Mutations in a minibinder against a DUF4365 domain-containing protein

The target, a DUF4365 domain-containing protein from Alphaproteobacteria: MPDSLLSTNDREEDLSRAYVQAIAAMAGYQTAEFKPDRDGTDIQIRAGGSMRPSLDIQLKATINLGESKDGKFSYALKRRNYDLLREPTLVPNILVLLALPSDRVEWLTVAPEQLVIRRCAYWASLKGLPESANKETVTMYLDDEKRFDVESLKALMEQARSGAVG

The starting design, an 84-residue minibinder: GFSKRQRRYLKEIIKLLEKLYKEAEENGETKKSERYRKEILRLLKLILQEQEDNEDFFAVSKVARYVERKLYKDALEYAKEKFQ

Here is the predicted structure of the unmutated complex.
């Protein structure tokens, strides 16, 4: 009898959270996790130093990201999430999308010298983008060079410190 | 922890949230509800700018997100739970 409690979709979401938590930990930043609810933010990260900037993150994971074209991935985002991410907010808000292989057995590999989550996450800001007439989904684009990693997170926090994220 | 001034702001925020929720529920978006919403966000910003405790910061920022997304019932309930 299987003893797993999480669906495949639940595991995708939890792996994206674990990915972001690992990046935040390596940056030395503190986090708060939120239960899925209607405010649209899954995790918040806060840095120290001057201004003590913070960043709100909506997490997504997909097995269907496909190939980058002209340096960009396309991703179908639910209209509600597009509406939430495009609005200006007191705390800057970004999307972080974890790309996973289609085969679940490839998602996590453990060896004596490494823990590997395949593949990586990308980030995007939608702040200021125009309202969409689409009812169900909005195609958005992610730069294939904007990976969510420690260096990127630190750069985003420097932008937040100066009020320039976006 | 919250300073004495910040606690006064939080009390005022909860009062304004009660008014905002009632106005929005009864009349939808009006100039009055917009005025309440702007004042709430202004007070929240003042707290966030000075708050050094990360847990308190995260809690206040969640109220701000609910207000920004016009989820006024959730904002009021959460603020009462966390700050009263």
């Amino acid at each position: 009898m299987p003893d797993s409690l999480l669906s495949t979709n639940d595991r995708e979401e939890d792996l994206s959270r674990a990915y972001v938590q690992a990046i935040a930990a390596m940056a030395g930043y503190q986090t708060a996790e939120f239960k899925p609810d209607r405010d649209g933010t899954d995790i918040q990260i806060r840095a120290g130093g001057s201004m003590r900037p913070s960043l709100d993150i909506q997490l997504k994971a997909t097995i269907n990201l496909g190939e980058s074209k002209d340096g960009k991935f396309s991703y179908a985002l639910k209209r509600r999430n597009y509406d939430l991410l495009r609005e200006p907010t007191l705390v800057p808000n970004i999307l972080v999308l974890l790309a996973l292989p289609s085969d679940r057995v490839e998602w996590l590999t453990v060896a004596p010298e490494q823990l590997v989550i395949r593949r990586c996450a990308y980030w995007a800001s939608l702040k200021g983008l125009p309202e969409s007439a689409n009812k169900e989904t909005v195609t958005m684009y992610l730069d294939d060079e904007k990976r969510f990693d420690v260096e990127s997170l630190k750069a985003l926090m420097e932008q937040a410190r100066s009020g320039a994220v976006g | 922890g919250f300073s004495k001034r910040q606690r006064r702001y939080l009390k005022e925020i909860i009062k304004l949230l009660e008014k905002l929720y009632k106005e929005a529920e009864e009349n939808g978006e009006t100039k009055k509800s917009e005025r309440y919403r702007k004042e709430i966000l202004r007070l929240l910003k003042l707290i966030l700018q000075e708050q050094e405790d990360n847990e308190d910061f995260f809690a206040v920022s969640k109220v701000a997100r609910y207000v920004e997304r016009k989820l006024y019932k959730d904002a009021l309930e959460y603020a009462k739970e966390k700050f009263q």

The site on the target was built around strands carrying Gln30 to Phe34, Asp42, Gln44, Arg46, Ser54 and Asp56. Around them lay an acidic loop starting at Lys35, a loop bearing Arg52, helical Leu84, and a loop holding Thr89 and Leu90. The starting binder laid its third helix across the strands and its second helix against Leu90. All structures, and all judgments of whether binding rose, fell or held, came from computation rather than measurement.

L71Q was likely an improvement on the starting design. The binder's Leu71, in the loop after the third helix, had rested against the target's Arg38, whereas Gln71 hydrogen-bonded to the backbone of the target's Pro36. An amide plausibly suited this polar loop better than a leucine did. The gain came even though the binder's Lys62 and Arg65 lost their salt bridges to the target's Asp39, and its Tyr66 stopped touching that residue. This mutant became the best design so far.

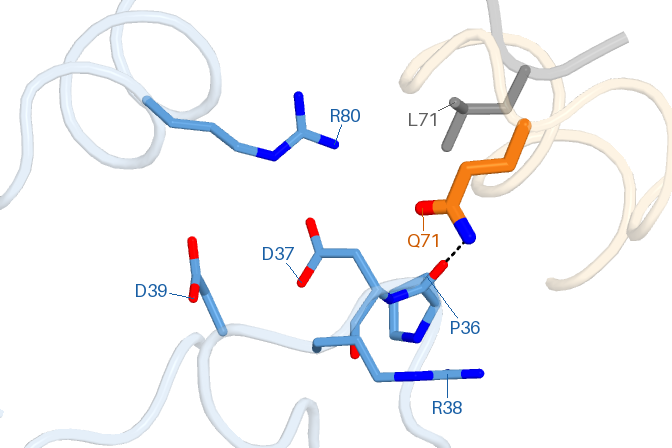
L71Q near the target's Pro36 to Asp39, with the old side chain in gray, the new one in orange and target residues in blue. Here and below, any dashes link polar atoms that lie close in one sampled model; only those that persist from model to model count as bonds in the text.

Predicted affinity for the target after E68R was sharply reduced. Glu68, on the binder's third helix, had lain against the target's Thr89 and hydrogen-bonded to the backbone of Leu90. The mutant could not be placed on the target with confidence, so its own contacts were unknown. A carboxylate can accept a hydrogen bond from a backbone NH and arginine's side chain cannot, which may have been the difficulty.

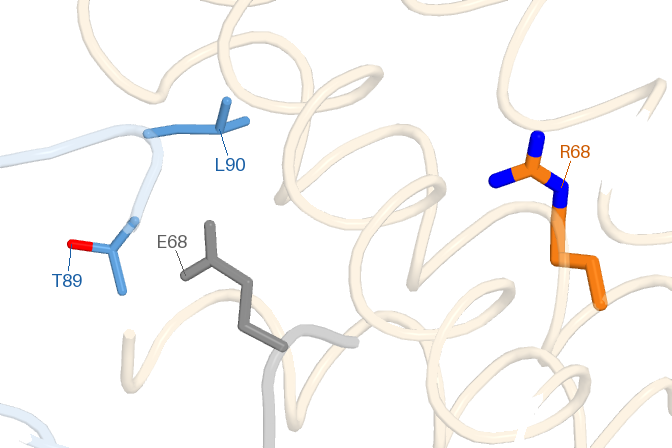
E68R overlaid on the earlier pose, beside the target's Thr89 and Leu90.

With S61F engineered into the binder, the target was expected to find it a far looser partner. Ser61, in the middle of the third helix, had hydrogen-bonded to the target's Gln44. Phenylalanine removed the hydroxyl and probably demanded more room than there was over the strands. No reliable model of the complex emerged.

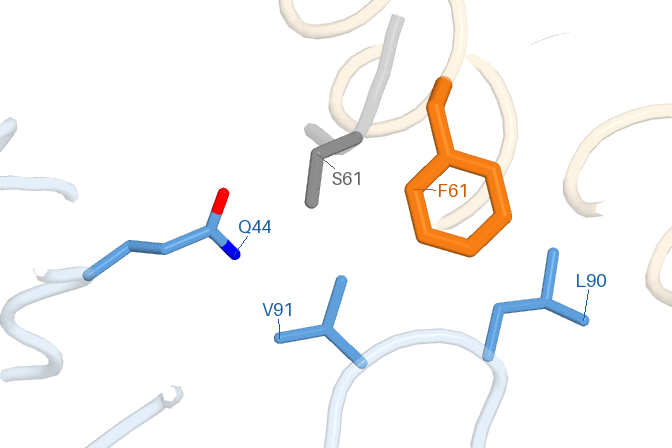
S61F overlaid on the earlier pose, with the target's Gln44, Leu90 and Val91.

Applied to this binder, R69L was predicted to be highly detrimental to binding. In the best design so far, Arg69 at the end of the third helix touched the target's Pro36 and Leu84 and formed a salt bridge with Asp42. Leucine offered a nonpolar surface but neither the reach nor the charge, and the mutant's position on the target became uncertain.

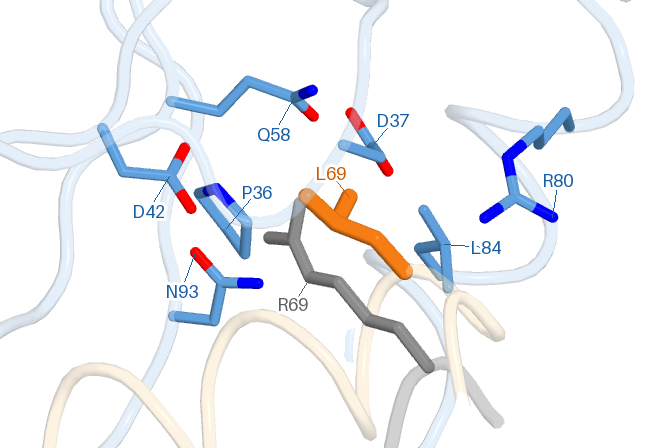
R69L overlaid on the earlier pose, among target residues including Pro36, Asp42 and Leu84.

Following K62L, modelled binding was greatly reduced. Lys62, on the binder's third helix, had leaned on the target's Phe34. Leucine might seem a reasonable neighbor for an aromatic ring, yet the mutant found no dependable binding position. The old contact did not explain so large a loss.

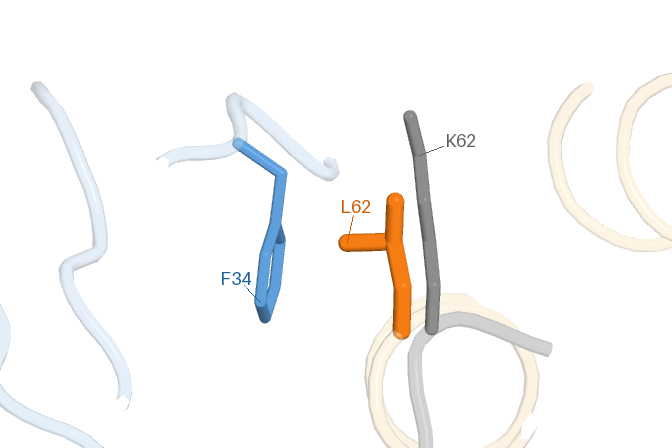
K62L overlaid on the earlier pose, next to the target's Phe34.

Relative to the best design so far, E52L made a much poorer predicted binder. Glu52, in the loop before the binder's third helix, had lain against the target's Arg52 and hydrogen-bonded to it through its own backbone. Leucine retained that backbone but removed a negative charge from beside an arginine, a possible reason why the complex was no longer modelled convincingly.

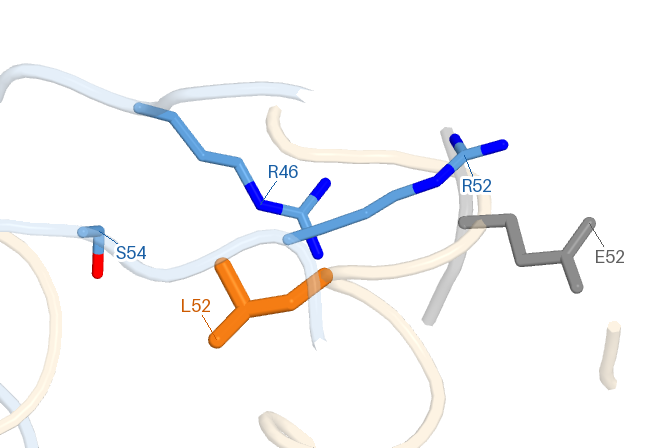
E52L overlaid on the earlier pose, with the target's Arg46, Arg52 and Ser54.

K45A was likely a major setback. Lys45, on the binder's second helix, had covered part of the target's Leu90, presumably with the hydrocarbon portion of its side chain. Alanine was probably too short to do the same, and the mutant's placement was unreliable.

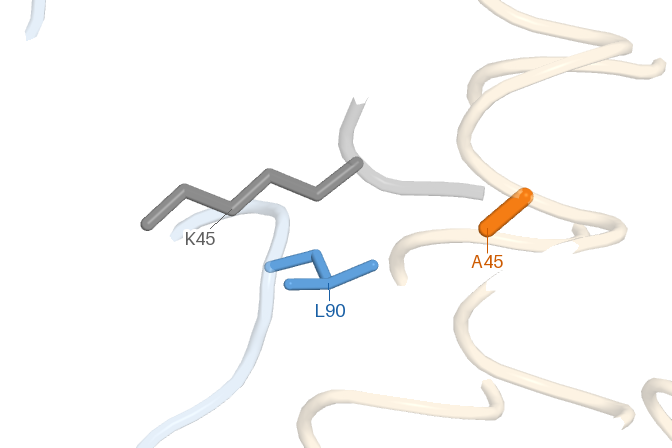
K45A overlaid on the earlier pose, beside the target's Leu90.

Computed affinity after L41I fell steeply. Leu41, one turn earlier on the binder's second helix, had only grazed the target's Leu90, too slight a contact to account for the loss of a trustworthy complex. Isoleucine branches close to the backbone and may have disturbed the helix or its packing within the binder.

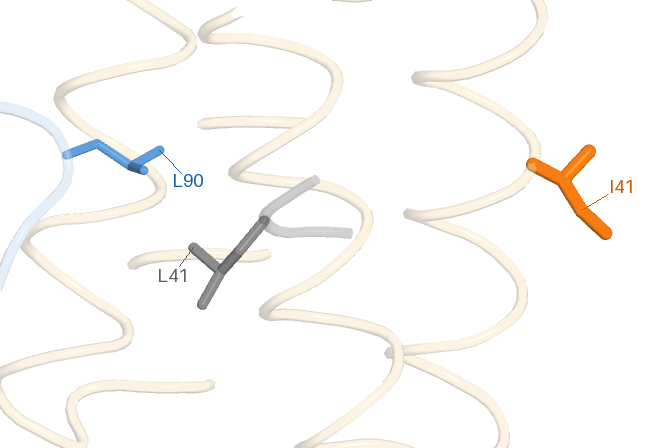
L41I overlaid on the earlier pose, near the target's Leu90.

A binder carrying L44K was expected to be a much looser partner for the target. Leu44, also on the second helix, had likewise just brushed the target's Leu90. The mutant had no well-defined place on the target. Putting a charge where a leucine may have supported the binder's own fold was one possible cause, although the contacts could not establish it.

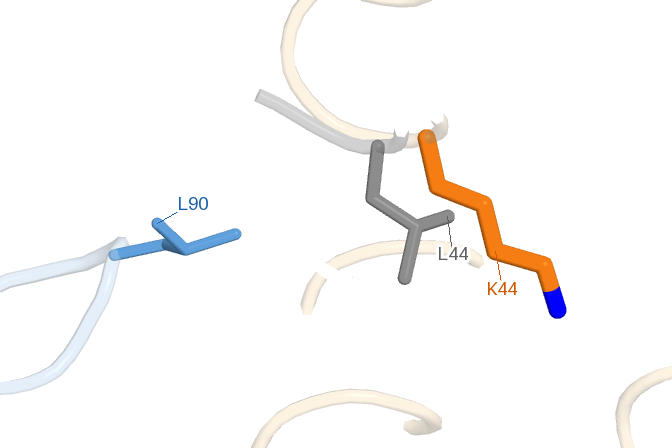
L44K overlaid on the earlier pose, near the target's Leu90.

F57N was predicted to be severely detrimental to binding. Phe57, early in the binder's third helix, had sat against the target's Arg46 and Ser54. An aromatic ring offers an arginine a broad, flat surface, which a small amide could hardly replace. The resulting complex was too uncertain to interpret.

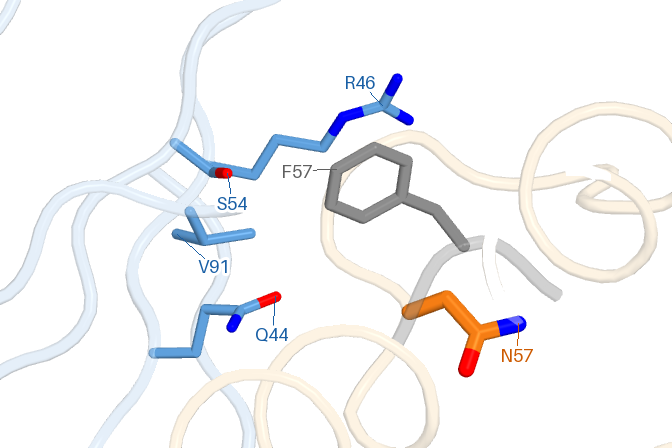
F57N overlaid on the earlier pose, with the target's Gln44, Arg46, Ser54 and Val91.

Following S61K, predicted binding dropped a long way, and no credible arrangement of the two proteins remained. Lysine could in principle hydrogen-bond to the target's Gln44 as the binder's Ser61 had, but it is much longer. Together with S61F, this suggested that the position had room only for a small side chain.

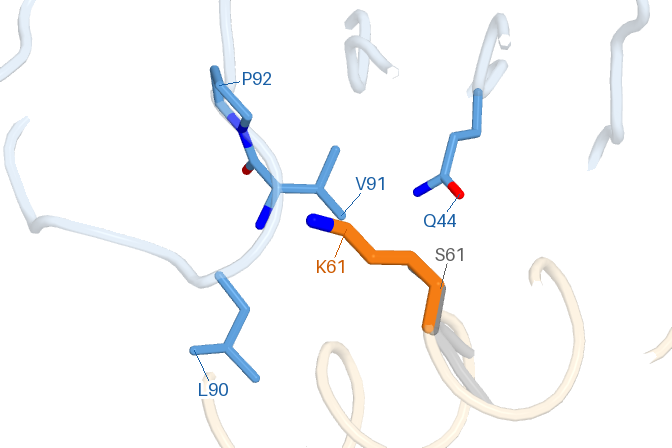
S61K overlaid on the earlier pose, with the target's Gln44 and Leu90 to Pro92.

Compared with the best design so far, F57L gave a far weaker binder in the predictions, again without a settled position. Leucine kept the hydrophobic character that asparagine had lacked, and this was not enough. The binder's contact with the target's Arg46 and Ser54 seemed to depend on the size or flatness of the ring.

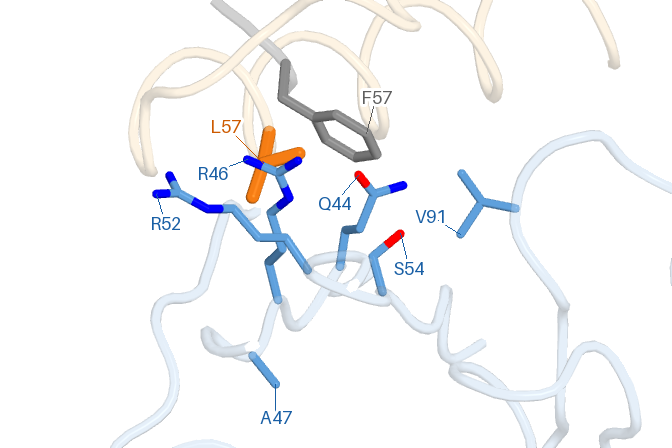
F57L overlaid on the earlier pose, among target residues including Arg46 and Ser54.

E52W was likely a large step backward. Tryptophan can stack against arginine, but putting it in place of the binder's Glu52, next to the target's Arg52, yielded no dependable complex. Both a branched and an aromatic hydrophobic residue had now fared badly here, consistent with a preference for an acid beside this basic patch.

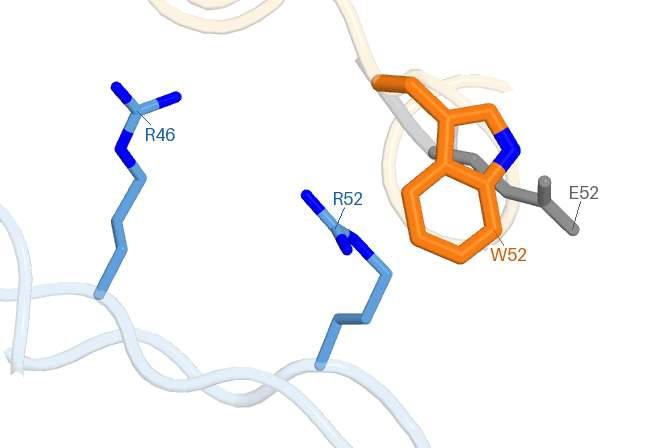
E52W with the target's Arg46 and Arg52.

Modelled affinity after L44T was heavily reduced, and the mutant's placement was doubtful. The light touch of the binder's Leu44 on the target's Leu90 again explained little. Threonine and lysine differ in size and charge but are both more polar than leucine, so the position may have needed hydrophobic bulk to hold the binder in shape.

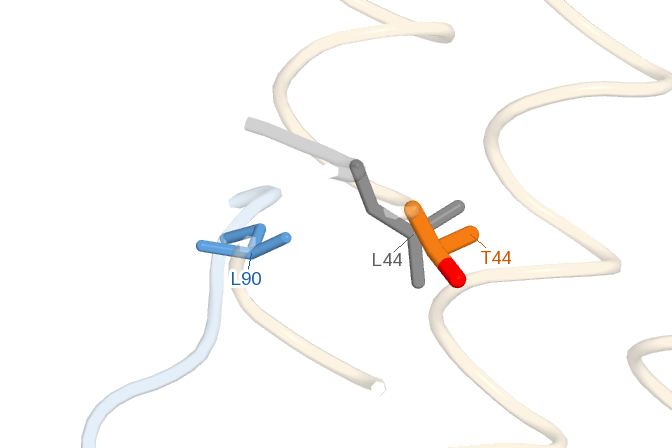
L44T overlaid on the earlier pose, near the target's Leu90.

With Y66I built in, the target was expected to hold the binder far more loosely. Tyr66, on the third helix, had rested on the target's Pro36, and aromatic rings often pair well with proline. The shorter, branched isoleucine may have been unable to supply that surface, though the model was too uncertain to show it.

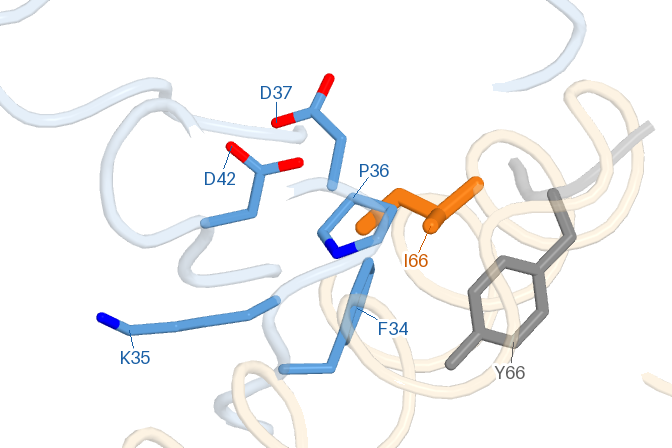
Y66I overlaid on the earlier pose, with the target's Phe34 to Asp37 and Asp42.

E68D was predicted to be very damaging to binding, and it too left the complex unresolved. Aspartate kept the charge of the binder's Glu68 but was one methylene shorter. Read alongside E68R, this implied that the hydrogen bond to the backbone of the target's Leu90 required both an acceptor and glutamate's reach.

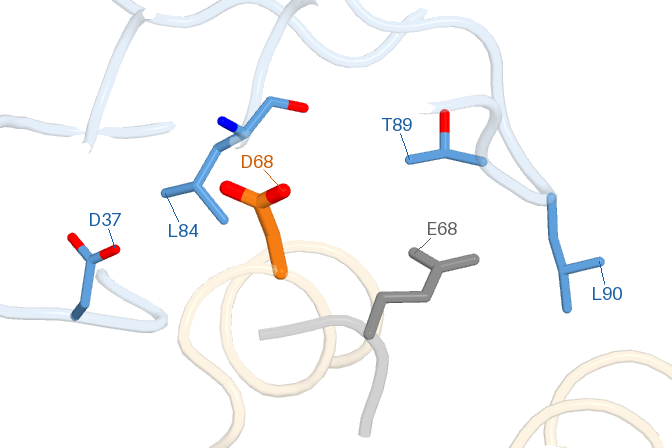
E68D overlaid on the earlier pose, among target residues including Thr89 and Leu90.

Following K62F, predicted binding was enhanced. Where the binder's Lys62 had touched only the target's Phe34, Phe62 spread across Ala32, Glu33, Phe34 and Gln44. Since leucine had done badly at this position, hydrophobicity alone was an unlikely explanation, and the broad ring probably fitted the face of the strands better. The mutant, which retained L71Q, became the best design so far.

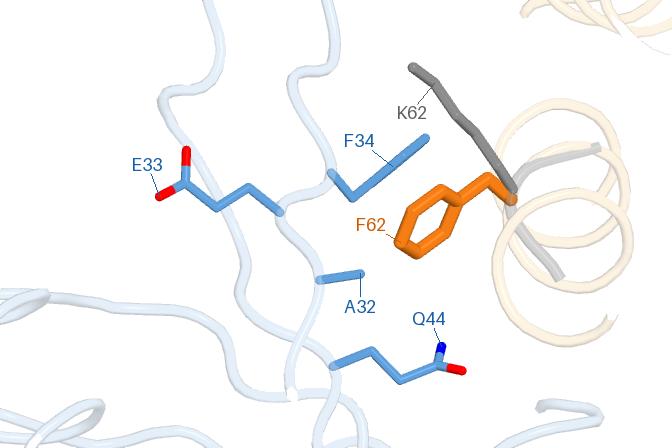
K62F with the target's Ala32, Glu33, Phe34 and Gln44.

Relative to that design, N54S made a better predicted binder. Asn54, at the start of the binder's third helix, had hydrogen-bonded to the target's Gln30 and Arg46 and also pressed against Gln30. Ser54 kept the hydrogen bonds without the packing. The smaller side chain may have fitted more comfortably, but no new contact at this position explained the gain. The mutation was kept.

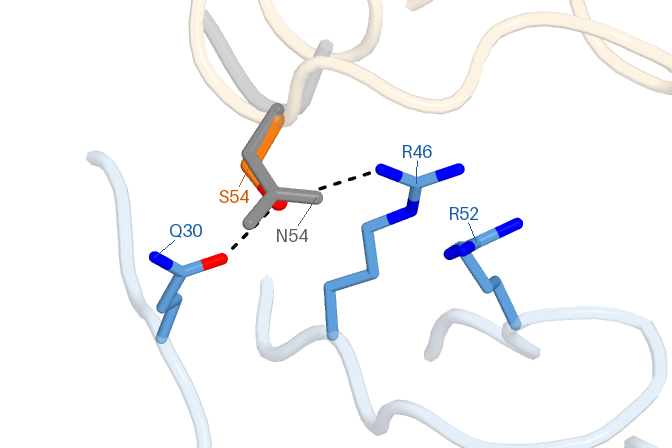
N54S with the target's Gln30, Arg46 and Arg52.

The best design overall combined L71Q, K62F and N54S. It was predicted to bind far better than the start, and its interface was modelled with confidence.

Its sequence: GFSKRQRRYLKEIIKLLEKLYKEAEENGETKKSERYRKEILRLLKLILQEQEDSEDFFAVSFVARYVERKQYKDALEYAKEKFQ

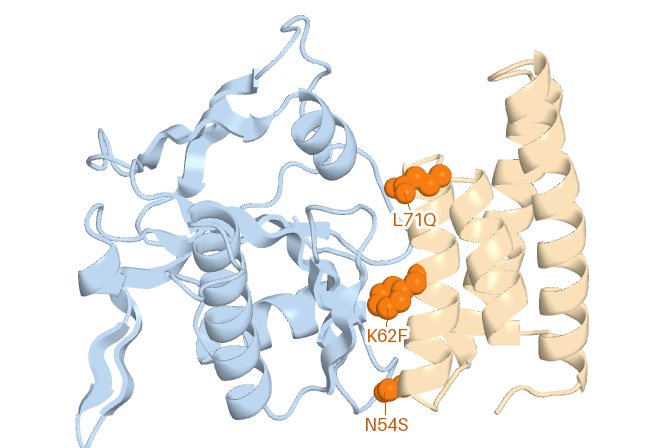
The final complex, with the target in pale blue, the binder in pale orange and side chains that differ from the start as orange spheres.

The predictions favored a binder that laid aromatic rings along the target's strands: Phe57 against Arg46 and Ser54, Phe62 over Ala32 to Phe34, and Tyr66, which ended up on Phe34. Between the rings they favored small hydroxyl side chains, with the binder's Ser54 bonding to the target's Gln30 and Arg46, and its Ser61 to Gln44. The binder's Phe58, spanning Gln30 to Ala32, Gln44 and Arg46, and its Arg65, paired with Asp42 and Asp56, were also central in the final model, although neither was mutated.

At the edges, the favored binder residues were Glu52, which finally formed a salt bridge with the target's Arg52, and Glu68 and Gln71, which reached the target's backbone at Leu90 and Pro36 respectively. Arg69 ended up paired with the target's Asp37, despite lying near the like-charged Arg80. The second helix did best with Lys45 against the target's Leu90 and with Leu41 and Leu44 left intact. The predictions argued against replacing the rings with aliphatic side chains, enlarging Ser61, removing the charges at binder positions 52 and 69, or assuming that conservative swaps such as E68D and L41I would be harmless.